Nanobody mutations at a site on a fungal fascin-like protein

This site posed a problem of mixed chemistry: a binder had to cover aliphatic and aromatic side chains while also accommodating serines, an asparagine, an arginine and the polar backbone of a loop. The target was a fascin-like domain-containing protein from Fusarium oxysporum, and the binder was a nanobody. Every structure and outcome below came from computation, and no affinity was measured.

Target sequence: MLALATLGKYVASAANGGHLSASGTSANDAYAFSSVYVPNAGTLQLARSNQYVTADQSGASALSATRATASTWERFIIRQKIGESQGVYSIKAASNGKYVRVGGDGALVNDGAVENDATGFRFVKA

Starting nanobody: QVQLQESGGGLEQPGGSLRLSCATSGVTVSNNEVGWYRQAPGKQRELVATFTEDGKIKYADFVEGRFTISRDNAKNTVYLQMNGLRPEDTAVYYCHAFAYNEEIGIFVEYWGQGTQVTVSS

Co-folded model of the target and the binder:
Amino acid sequence: MLALATLGKYVASAANGGHLSASGTSANDAYAFSSVYVPNAGTLQLARSNQYVTADQSGASALSATRATASTWERFIIRQKIGESQGVYSIKAASNGKYVRVGGDGALVNDGAVENDATGFRFVKA
Amino acid sequence: QVQLQESGGGLEQPGGSLRLSCATSGVTVSNNEVGWYRQAPGKQRELVATFTEDGKIKYADFVEGRFTISRDNAKNTVYLQMNGLRPEDTAVYYCHAFAYNEEIGIFVEYWGQGTQVTVSS
């Protein structure tokens, strides 16, 4: 099980309860994920619901863990972010080639055009 | 820590041969997608050949039977035998993997630093 960490926070639900956001102040606040293989990509499955993280509306909506099965919008490519410390990863939606970043309100949004736009994430055992 | 290290690039004549190697550590080549991409100047990076997760092999159409991918699971190494080289094969060749990183527990994309292949015209 994994927590996602960035910007001194953990990924959890947004304050309004709908989307993933960089909002958790401790590991106890963090959502726990598992990484599940799909061909040519990976997925992130939320442990509490067994639902997959999705790049909903091709990046028009913030990320959420709301899909029962992994299809096109649930495929992510995760790699060491170029120019960052070891263990800092970018996350890119395979469906549209755009990177995940943390928006001004803390929500995870899938609108980064290039890797330099991406927020760097660390993956921590939960 | 995962590392992909390419070697075996160089300068060759048309019709010649090269054998590229990708030594991996931190990733098991037998159970993951591991293979080769290339990027020529001014062009997008493109697949050349790869092992898929189930052990099958996929080649790009332009390979036309000239290249053969193979692996040595005991050495954790993937190879690209390149025969019948043409000037248009000139590119940087990158080892690529999509694999489970056991240290952090996620599936991650990895790239090597690349090895230059130059085929004179």
């Amino acid at each position: 099980m994994l927590a996602l960490a960035t910007l001194g926070k953990y990924v959890a639900s947004a304050a309004n309860g709908g989307h993933l956001s960089a909002s958790g102040t401790s590991a106890n606040d963090a959502y726990a994920f598992s990484s599940v293989y799909v061909p040519n990509a990976g997925t992130l499955q939320l442990a509490r619901s067994n639902q997959y993280v999705t790049a909903d509306q091709s990046g028009a909506s913030a990320l959420s863990a709301t899909r029962a099965t992994a299809s096109t919008w649930e495929r992510f490519i995760i790699r060491q972010k170029i120019g960052e410390s070891q263990g800092v990863y970018s996350i890119k939606a395979a469906s549209n080639g755009k990177y995940v970043r943390v928006g001004g309100d803390g929500a995870l949004v899938n609108d980064g055009a290039v890797e330099n736009d991406a927020t760097g994430f660390r993956f921590v055992k939960a | 820590q995962v590392q992909l290290q390419e070697s075996g690039g160089g300068l060759e004549q048309p019709g010649g041969s090269l054998r590229l190697s990708c030594a991996t550590s931190g990733v098991t080549v037998s159970n993951n997608e591991v293979g080769w991409y290339r990027q020529a100047p001014g062009k997008q990076r493109e697949l050349v050949a790869t092992f898929t997760e189930d052990g099958k092999i996929k080649y790009a159409d332009f390979v036309e039977g000239r290249f053969t991918i193979s692996r040595d699971n005991a050495k954790n190494t993937v190879y690209l035998q390149m025969n019948g080289l043409r000037p248009e094969d000139t590119a940087v060749y990158y080892c690529h993997a999509f694999a489970y990183n056991e240290e952090i527990g996620i599936f991650v994309e990895y790239w090597g630093q690349g090895t230059q292949v130059t085929v004179s015209s």

Numbering is sequential along each chain, with no antibody scheme. All mutations were in the nanobody, and target residues are always identified as such. Each design was built on and compared with the baseline, meaning the best design up to that point.

In the starting model, E33 in CDR1, E53 in CDR2 and F98 in CDR3 gathered around the target loop carrying Y37 and N40. Further along CDR3, F107 lay against target S35 to Y37, while I104, I106, V108 and E109 reached the strands bearing target I77, I78, R79, Y89 and F123.

1. E53G with F107V gave a better predicted binder than the starting design. E53 had rested against target Y37, whereas the glycine hydrogen bonded to that tyrosine through its backbone. V107 kept the backbone hydrogen bond to target S35 and the contacts with V36 and Y37, but traded packing against S35 for G42. Binder I106 lost touch with target I78. Smaller side chains may have let the nanobody settle closer to the loop, though neither mutation could take the credit alone. This became the baseline.

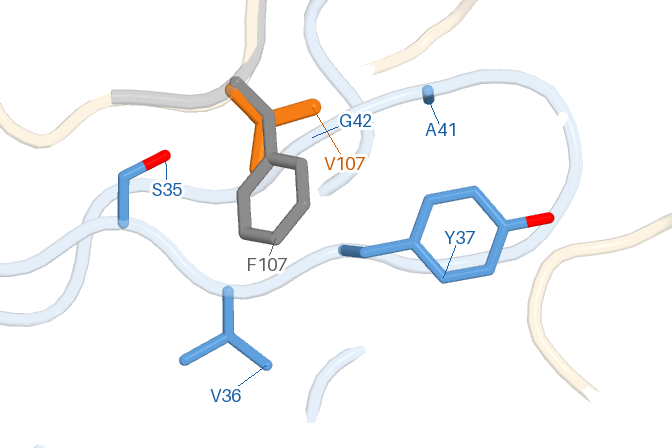
F107V beside target S35, V36, Y37 and G42, with the old side chain in gray, the new one in orange and target residues in blue. The close-ups each come from a single predicted structure, whose polar contacts are dashed; some don't hold up in repeat predictions, and the text doesn't count them.

2. With E33H and F98L, predicted affinity decreased. E33 had hydrogen bonded to target Y37 and the backbone of N40, and histidine touched both residues without those bonds. F98 had spanned target Y37, N40, A41 and I77, but leucine reached only N40 and I77. Binder I106 regained target I78, yet lost polar bonds and thinner coverage of the loop could each have outweighed that. The baseline stayed.

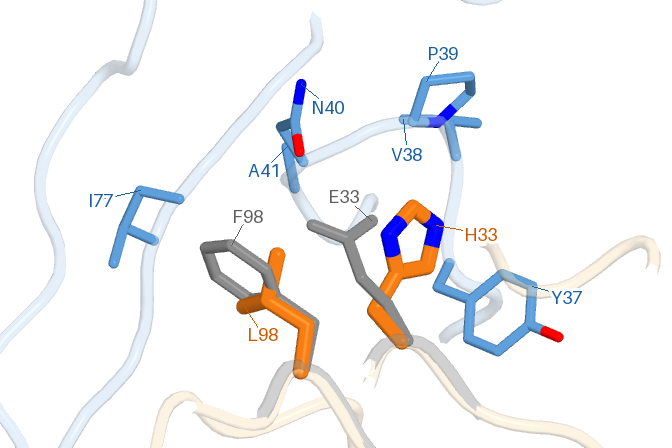
F98L and E33H near target Y37, N40, A41 and I77.

3. G53S with E109D sharply reduced predicted binding, and the model could not place the nanobody reliably. In the baseline, E109 lay against target I77, made a backbone-to-backbone hydrogen bond with I78 and formed a salt bridge with R79. Aspartate keeps the charge but is a carbon shorter, so it may have struggled to serve both backbone and arginine. Serine could also have disturbed the bond from G53 to target Y37. The pair was dropped.

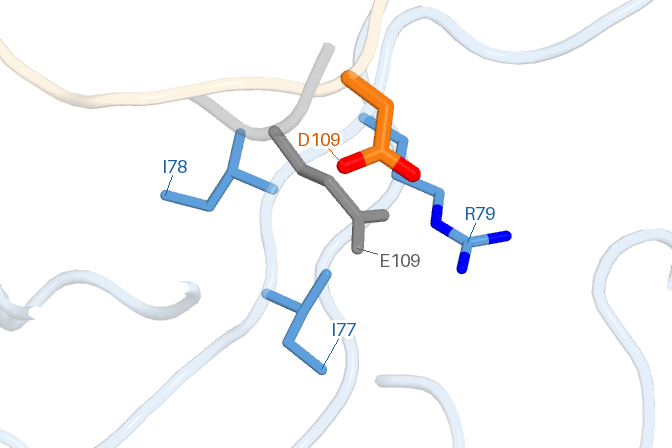
E109D beside target I77, I78 and R79.

4. G53S with F98S was predicted to be a far worse binder than the baseline. The nanobody shifted, and S53 hydrogen bonded to target Q86 in place of the glycine's partner, Y37. S98 made no consistent contact where the phenyl ring had covered target Y37, N40, A41 and I77. Binder E33 also lost its hydrogen bonds to the loop. Removing the ring plausibly took away an anchor, although G53S may have contributed. Neither was kept.

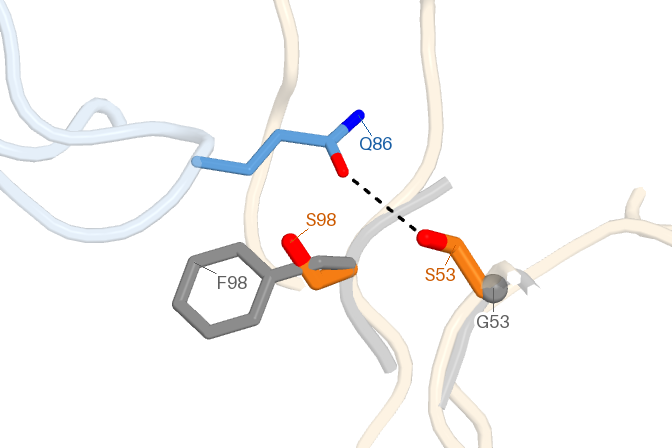
F98S and G53S with target Q86, shown with the earlier binder laid onto the new pose.

5. For I106R, computed affinity fell steeply, and no dependable binding pose emerged. The isoleucine had sat against target L2, S35 and F123, a largely nonpolar patch. Arginine would bring a long, charged side chain that is costly to strip of water, a likely reason for the mismatch. Isoleucine stayed.

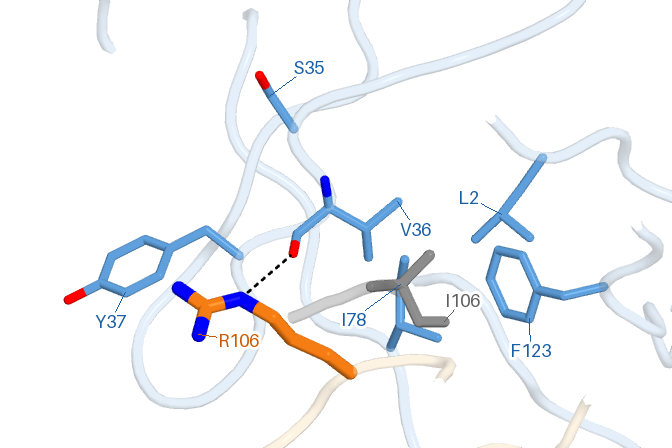
I106R among target L2, S35 and F123.

6. T52N with Y100R improved predicted binding. Position 52 in CDR2 only grazed target Y37, before and after. In CDR3, Y100 had made little contact with target S35, whereas arginine hydrogen bonded to its backbone. Binder E33 gave up its packing against target N40. The new bond was the most visible explanation, since a flexible donor suits exposed backbone, but the two mutations were not separated. Both entered the baseline.

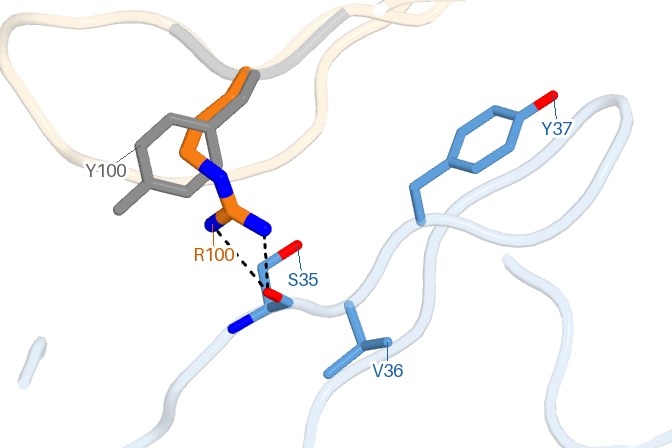
Y100R alongside target S35, V36 and Y37.

7. V107Q was a much worse binder than the baseline in the prediction. Glutamine still touched target Y37 and G42, but the backbone hydrogen bond to S35 disappeared. So did the bonds from binder R100 to the target S35 backbone and from binder E33 to the target N40 side chain, and F98 came away from target Y37. Both valine and phenylalanine had supported the backbone bond, which suggested that nonpolar character mattered more than size. Valine was retained.

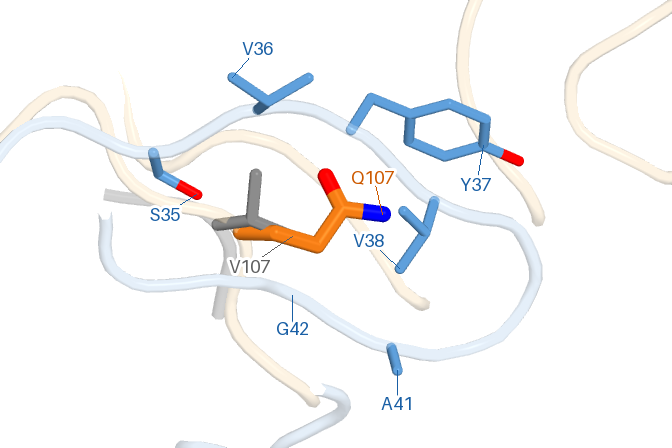
V107Q against the target loop from S35 to G42.

8. With V108I, predicted affinity increased. Valine had touched target Y89, and isoleucine, one carbon larger, reached I78 as well. Nearby, binder I106 exchanged target L2 for S34 and L44, and V107 picked up target V36. The extra carbon probably filled nonpolar space between the target's strands while preserving valine's branched shape. As the only mutation, it accounted for the gain, and it joined the baseline.

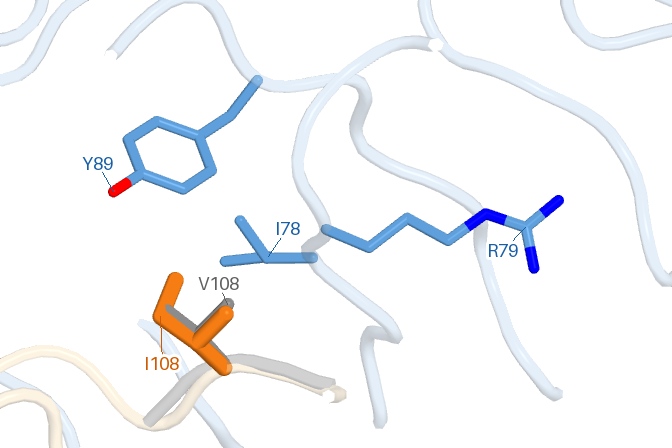
V108I next to target I78, R79 and Y89.

9. G53Y with F98L reduced predicted binding. Tyrosine spread across target Y37, V38 and P39 but lacked the glycine's backbone hydrogen bond. L98 held target N40 and A41 while losing Y37 and I77. Target Y37 also changed partners, leaving binder E33 and bonding to N32 and the backbone of R100. These new contacts apparently did not repay the old ones, and the baseline stood.

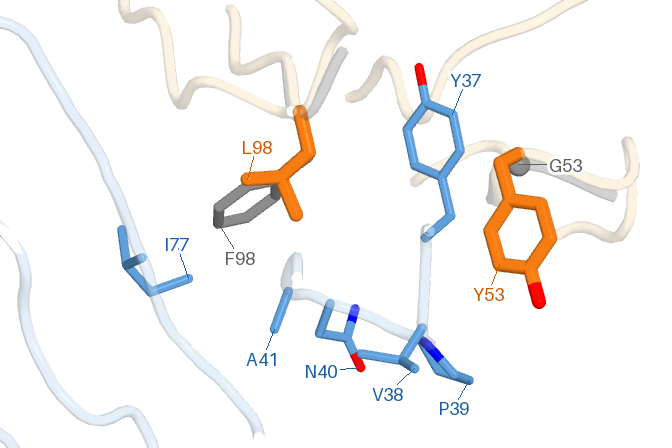
F98L and G53Y around target Y37 to A41 and I77.

10. E33F with I108W was modelled as a far worse binder than the baseline, with no trustworthy placement on the target. E33 had hydrogen bonded to target Y37 and to both the side chain and backbone of N40, which a phenyl ring cannot do. Tryptophan may also have been too bulky for the space that isoleucine occupied against target I78 and Y89. Either could explain the result, and both were discarded.

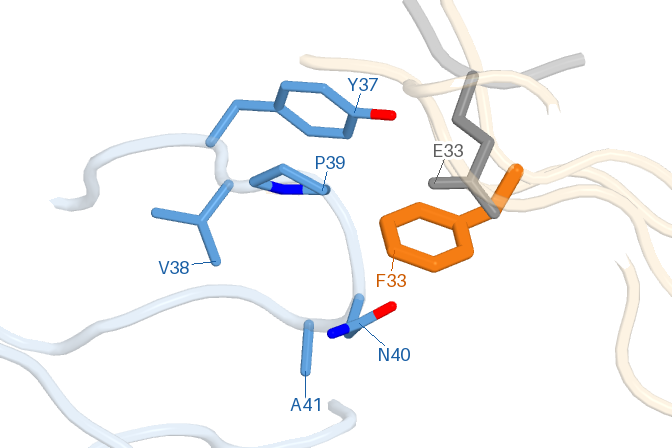
E33F facing target Y37 to A41.

11. For G53R with R100Y, expected affinity decreased. R53 leaned on target Y37 without the glycine's hydrogen bond. The restored Y100 looked well connected, bonding to the backbone of target S35 and Y37 and lying against Y37. However, binder F98 lost that tyrosine, and I106 slipped from target S34 and L44 back toward L2. Because Y100 could also bond to the loop, the loss might have come from position 53 as readily as from 100. The baseline was unchanged.

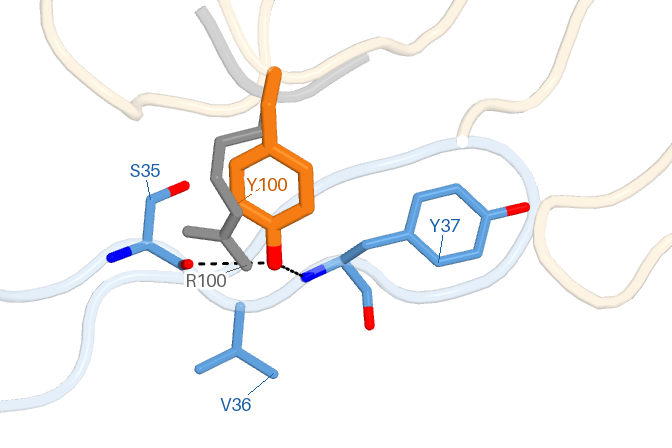
R100Y near target S35, V36 and Y37.

12. G53E with F98I lowered predicted binding. Glutamate, the original residue, again touched target Y37 without a backbone bond. I98 covered target Y37, N40 and A41 but fell short of I77. Binder V107 lost target V36, and I106 made the same shift toward target L2. This fitted a preference for glycine at 53 and a ring at 98, without distinguishing them. Neither mutation went forward.

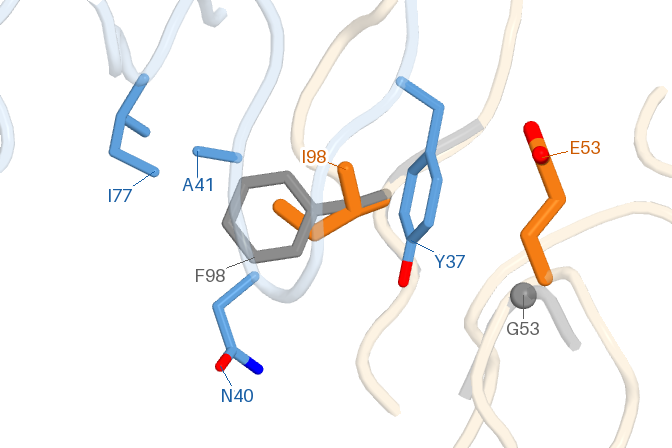
F98I and G53E with target Y37, N40, A41 and I77.

13. I104Y was predicted to be a far worse binder than the baseline. Isoleucine had touched target L2, Y89 and F123, and tyrosine kept L2 and Y89 but missed F123. Binder I106 again left target S34 and L44. A flat ring with a hydroxyl may have fitted this nonpolar corner less well than a branched chain, though the modest contact changes did not fully explain so large a drop. I104 remained.

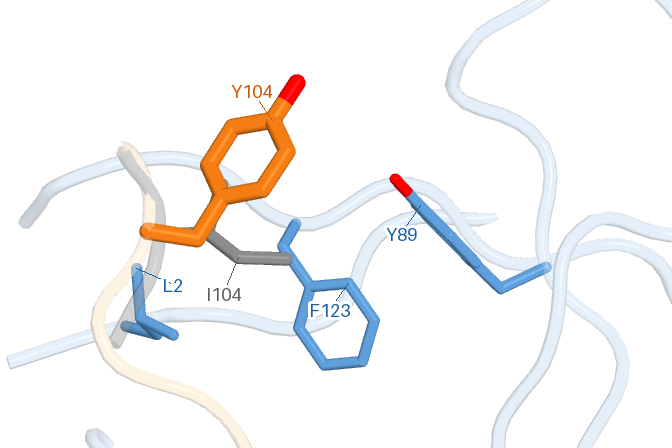
I104Y among target L2, Y89 and F123.

14. With I108Q, computed affinity dropped heavily. Glutamine still touched target I78 and Y89 and even added a hydrogen bond to Y89, as did binder N101. I106 once more moved toward target L2. The likely lesson was that partly burying an amide against nonpolar surface can cost more than its hydrogen bonds return. Isoleucine was kept.

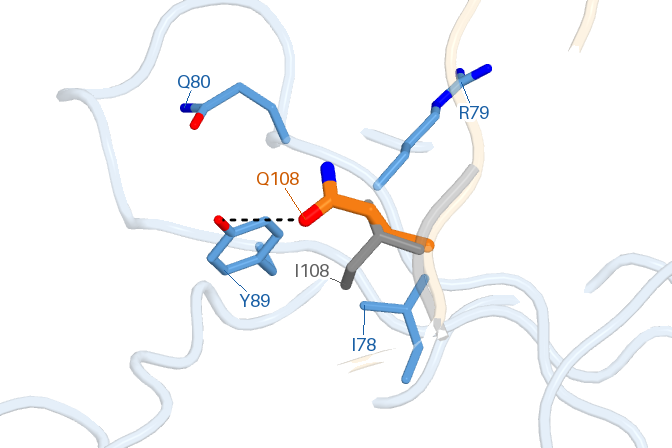
I108Q beside target I78, R79, Q80 and Y89.

15. G105P with I106R greatly reduced predicted binding and left the pose uncertain. G105 had only brushed target L2 and S35, while I106 had nestled against S34, S35, L44 and F123. Proline could have restricted the bend of CDR3, but I106R alone had a similar effect in design 5, so little could be concluded about it. The baseline held.

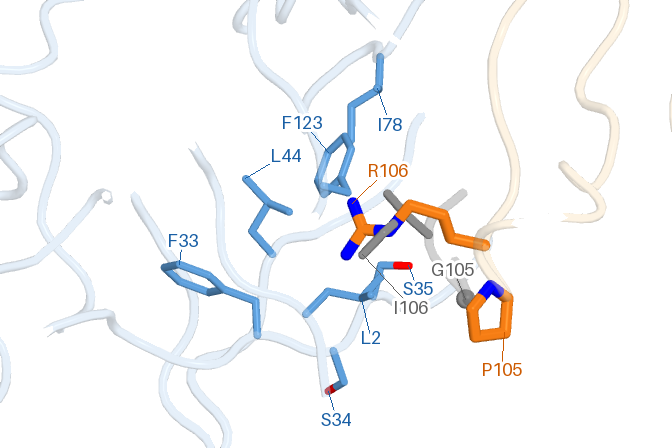
I106R and G105P near target L2, S34, S35, L44 and F123.

16. E109T made a far worse predicted binder than the baseline. Threonine preserved the backbone hydrogen bond with target I78 and the contacts with I77 and R79, but could not form the salt bridge. Binder I106 and V107 also lost some loop contacts. Together with the aspartate in design 3, this suggested that target R79 needed both the charge and the reach of glutamate, which was retained.

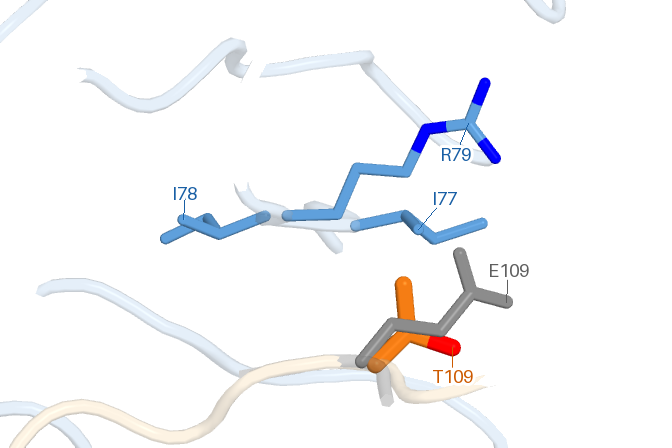
E109T along target I77, I78 and R79.

17. For F98Q with V107T, predicted affinity decreased markedly. Q98 hydrogen bonded to the backbone of target N40 but gave up Y37, A41 and I77. T107, similar to valine in shape, kept the backbone bond to target S35 and contact with G42, yet lost V36 and Y37. The bonds from binder E33 to the target N40 side chain and from R100 to target S35 also went. Polar groups seemed poor substitutes for nonpolar cover here, and the pair was dropped.

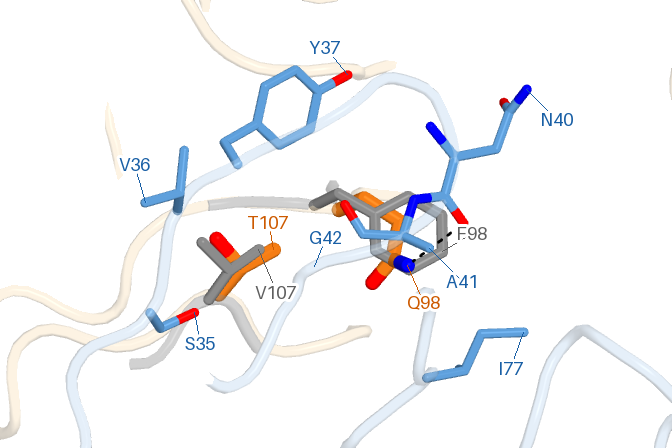
V107T and F98Q around target S35, V36, Y37, N40, G42 and I77.

18. I108Y with E109F cut predicted binding severely, and the model found no convincing complex. Phenylalanine removed the charge that had paired with target R79, while tyrosine put a larger, partly polar group where isoleucine had met target I78 and Y89. Design 16 showed that replacing the glutamate could be costly by itself, so the tyrosine's share remained unknown. Neither was adopted.

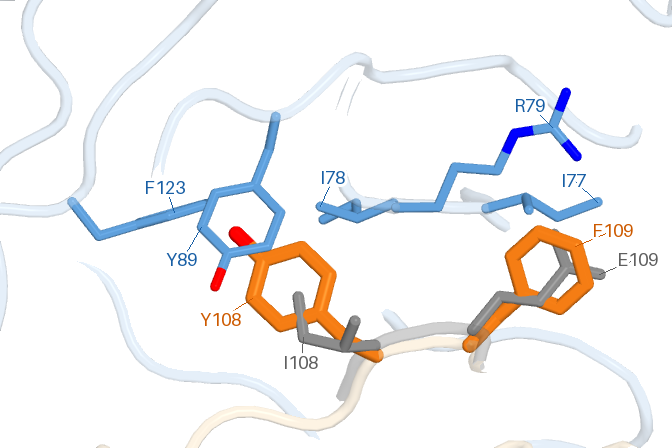
E109F and I108Y by target I77, I78, R79 and Y89, with the variant laid onto the earlier design's pose.

Design 8 was the best overall, carrying T52N, E53G, Y100R, F107V and V108I. It was predicted to bind far better than the starting nanobody, with a confidently modelled interface.

Final nanobody: QVQLQESGGGLEQPGGSLRLSCATSGVTVSNNEVGWYRQAPGKQRELVATFNGDGKIKYADFVEGRFTISRDNAKNTVYLQMNGLRPEDTAVYYCHAFARNEEIGIVIEYWGQGTQVTVSS

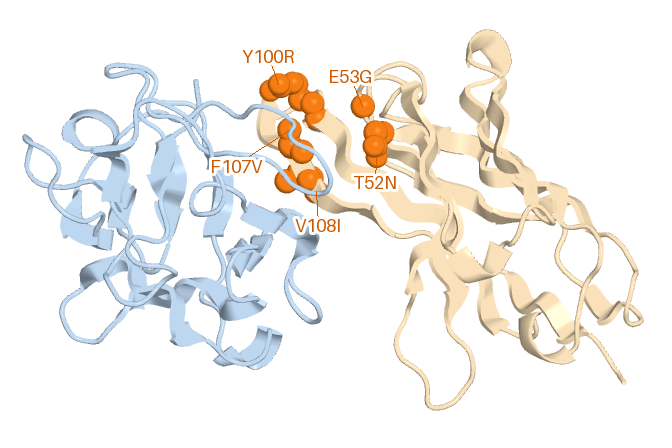
The whole final complex, with the target in pale blue, the nanobody in pale orange and side chains that differ from the start as orange spheres.

For this target, the predictions favored a CDR3 with branched, nonpolar side chains and a charged anchor. I104 and I106 covered the patch around target F123, V107 lay along the loop while bonding to the backbone-facing edge at target S35, I108 met target I78 and Y89, and E109 paired with target R79. Single mutations gave the firmest support for these positions.

Around target Y37 and N40, the predictions favored a hydrogen-bonding glutamate at 33, glycine at 53 and phenylalanine at 98, with arginine at 100 reaching the target S35 backbone. These preferences rested on paired mutations and were less certain, and N52 had no clear role. The changes to avoid were charge or polarity at 106 to 108, tyrosine at 104 and loss of the glutamate at 109, and probably also large rings at 108, any side chain at 53 and smaller or polar residues at 98.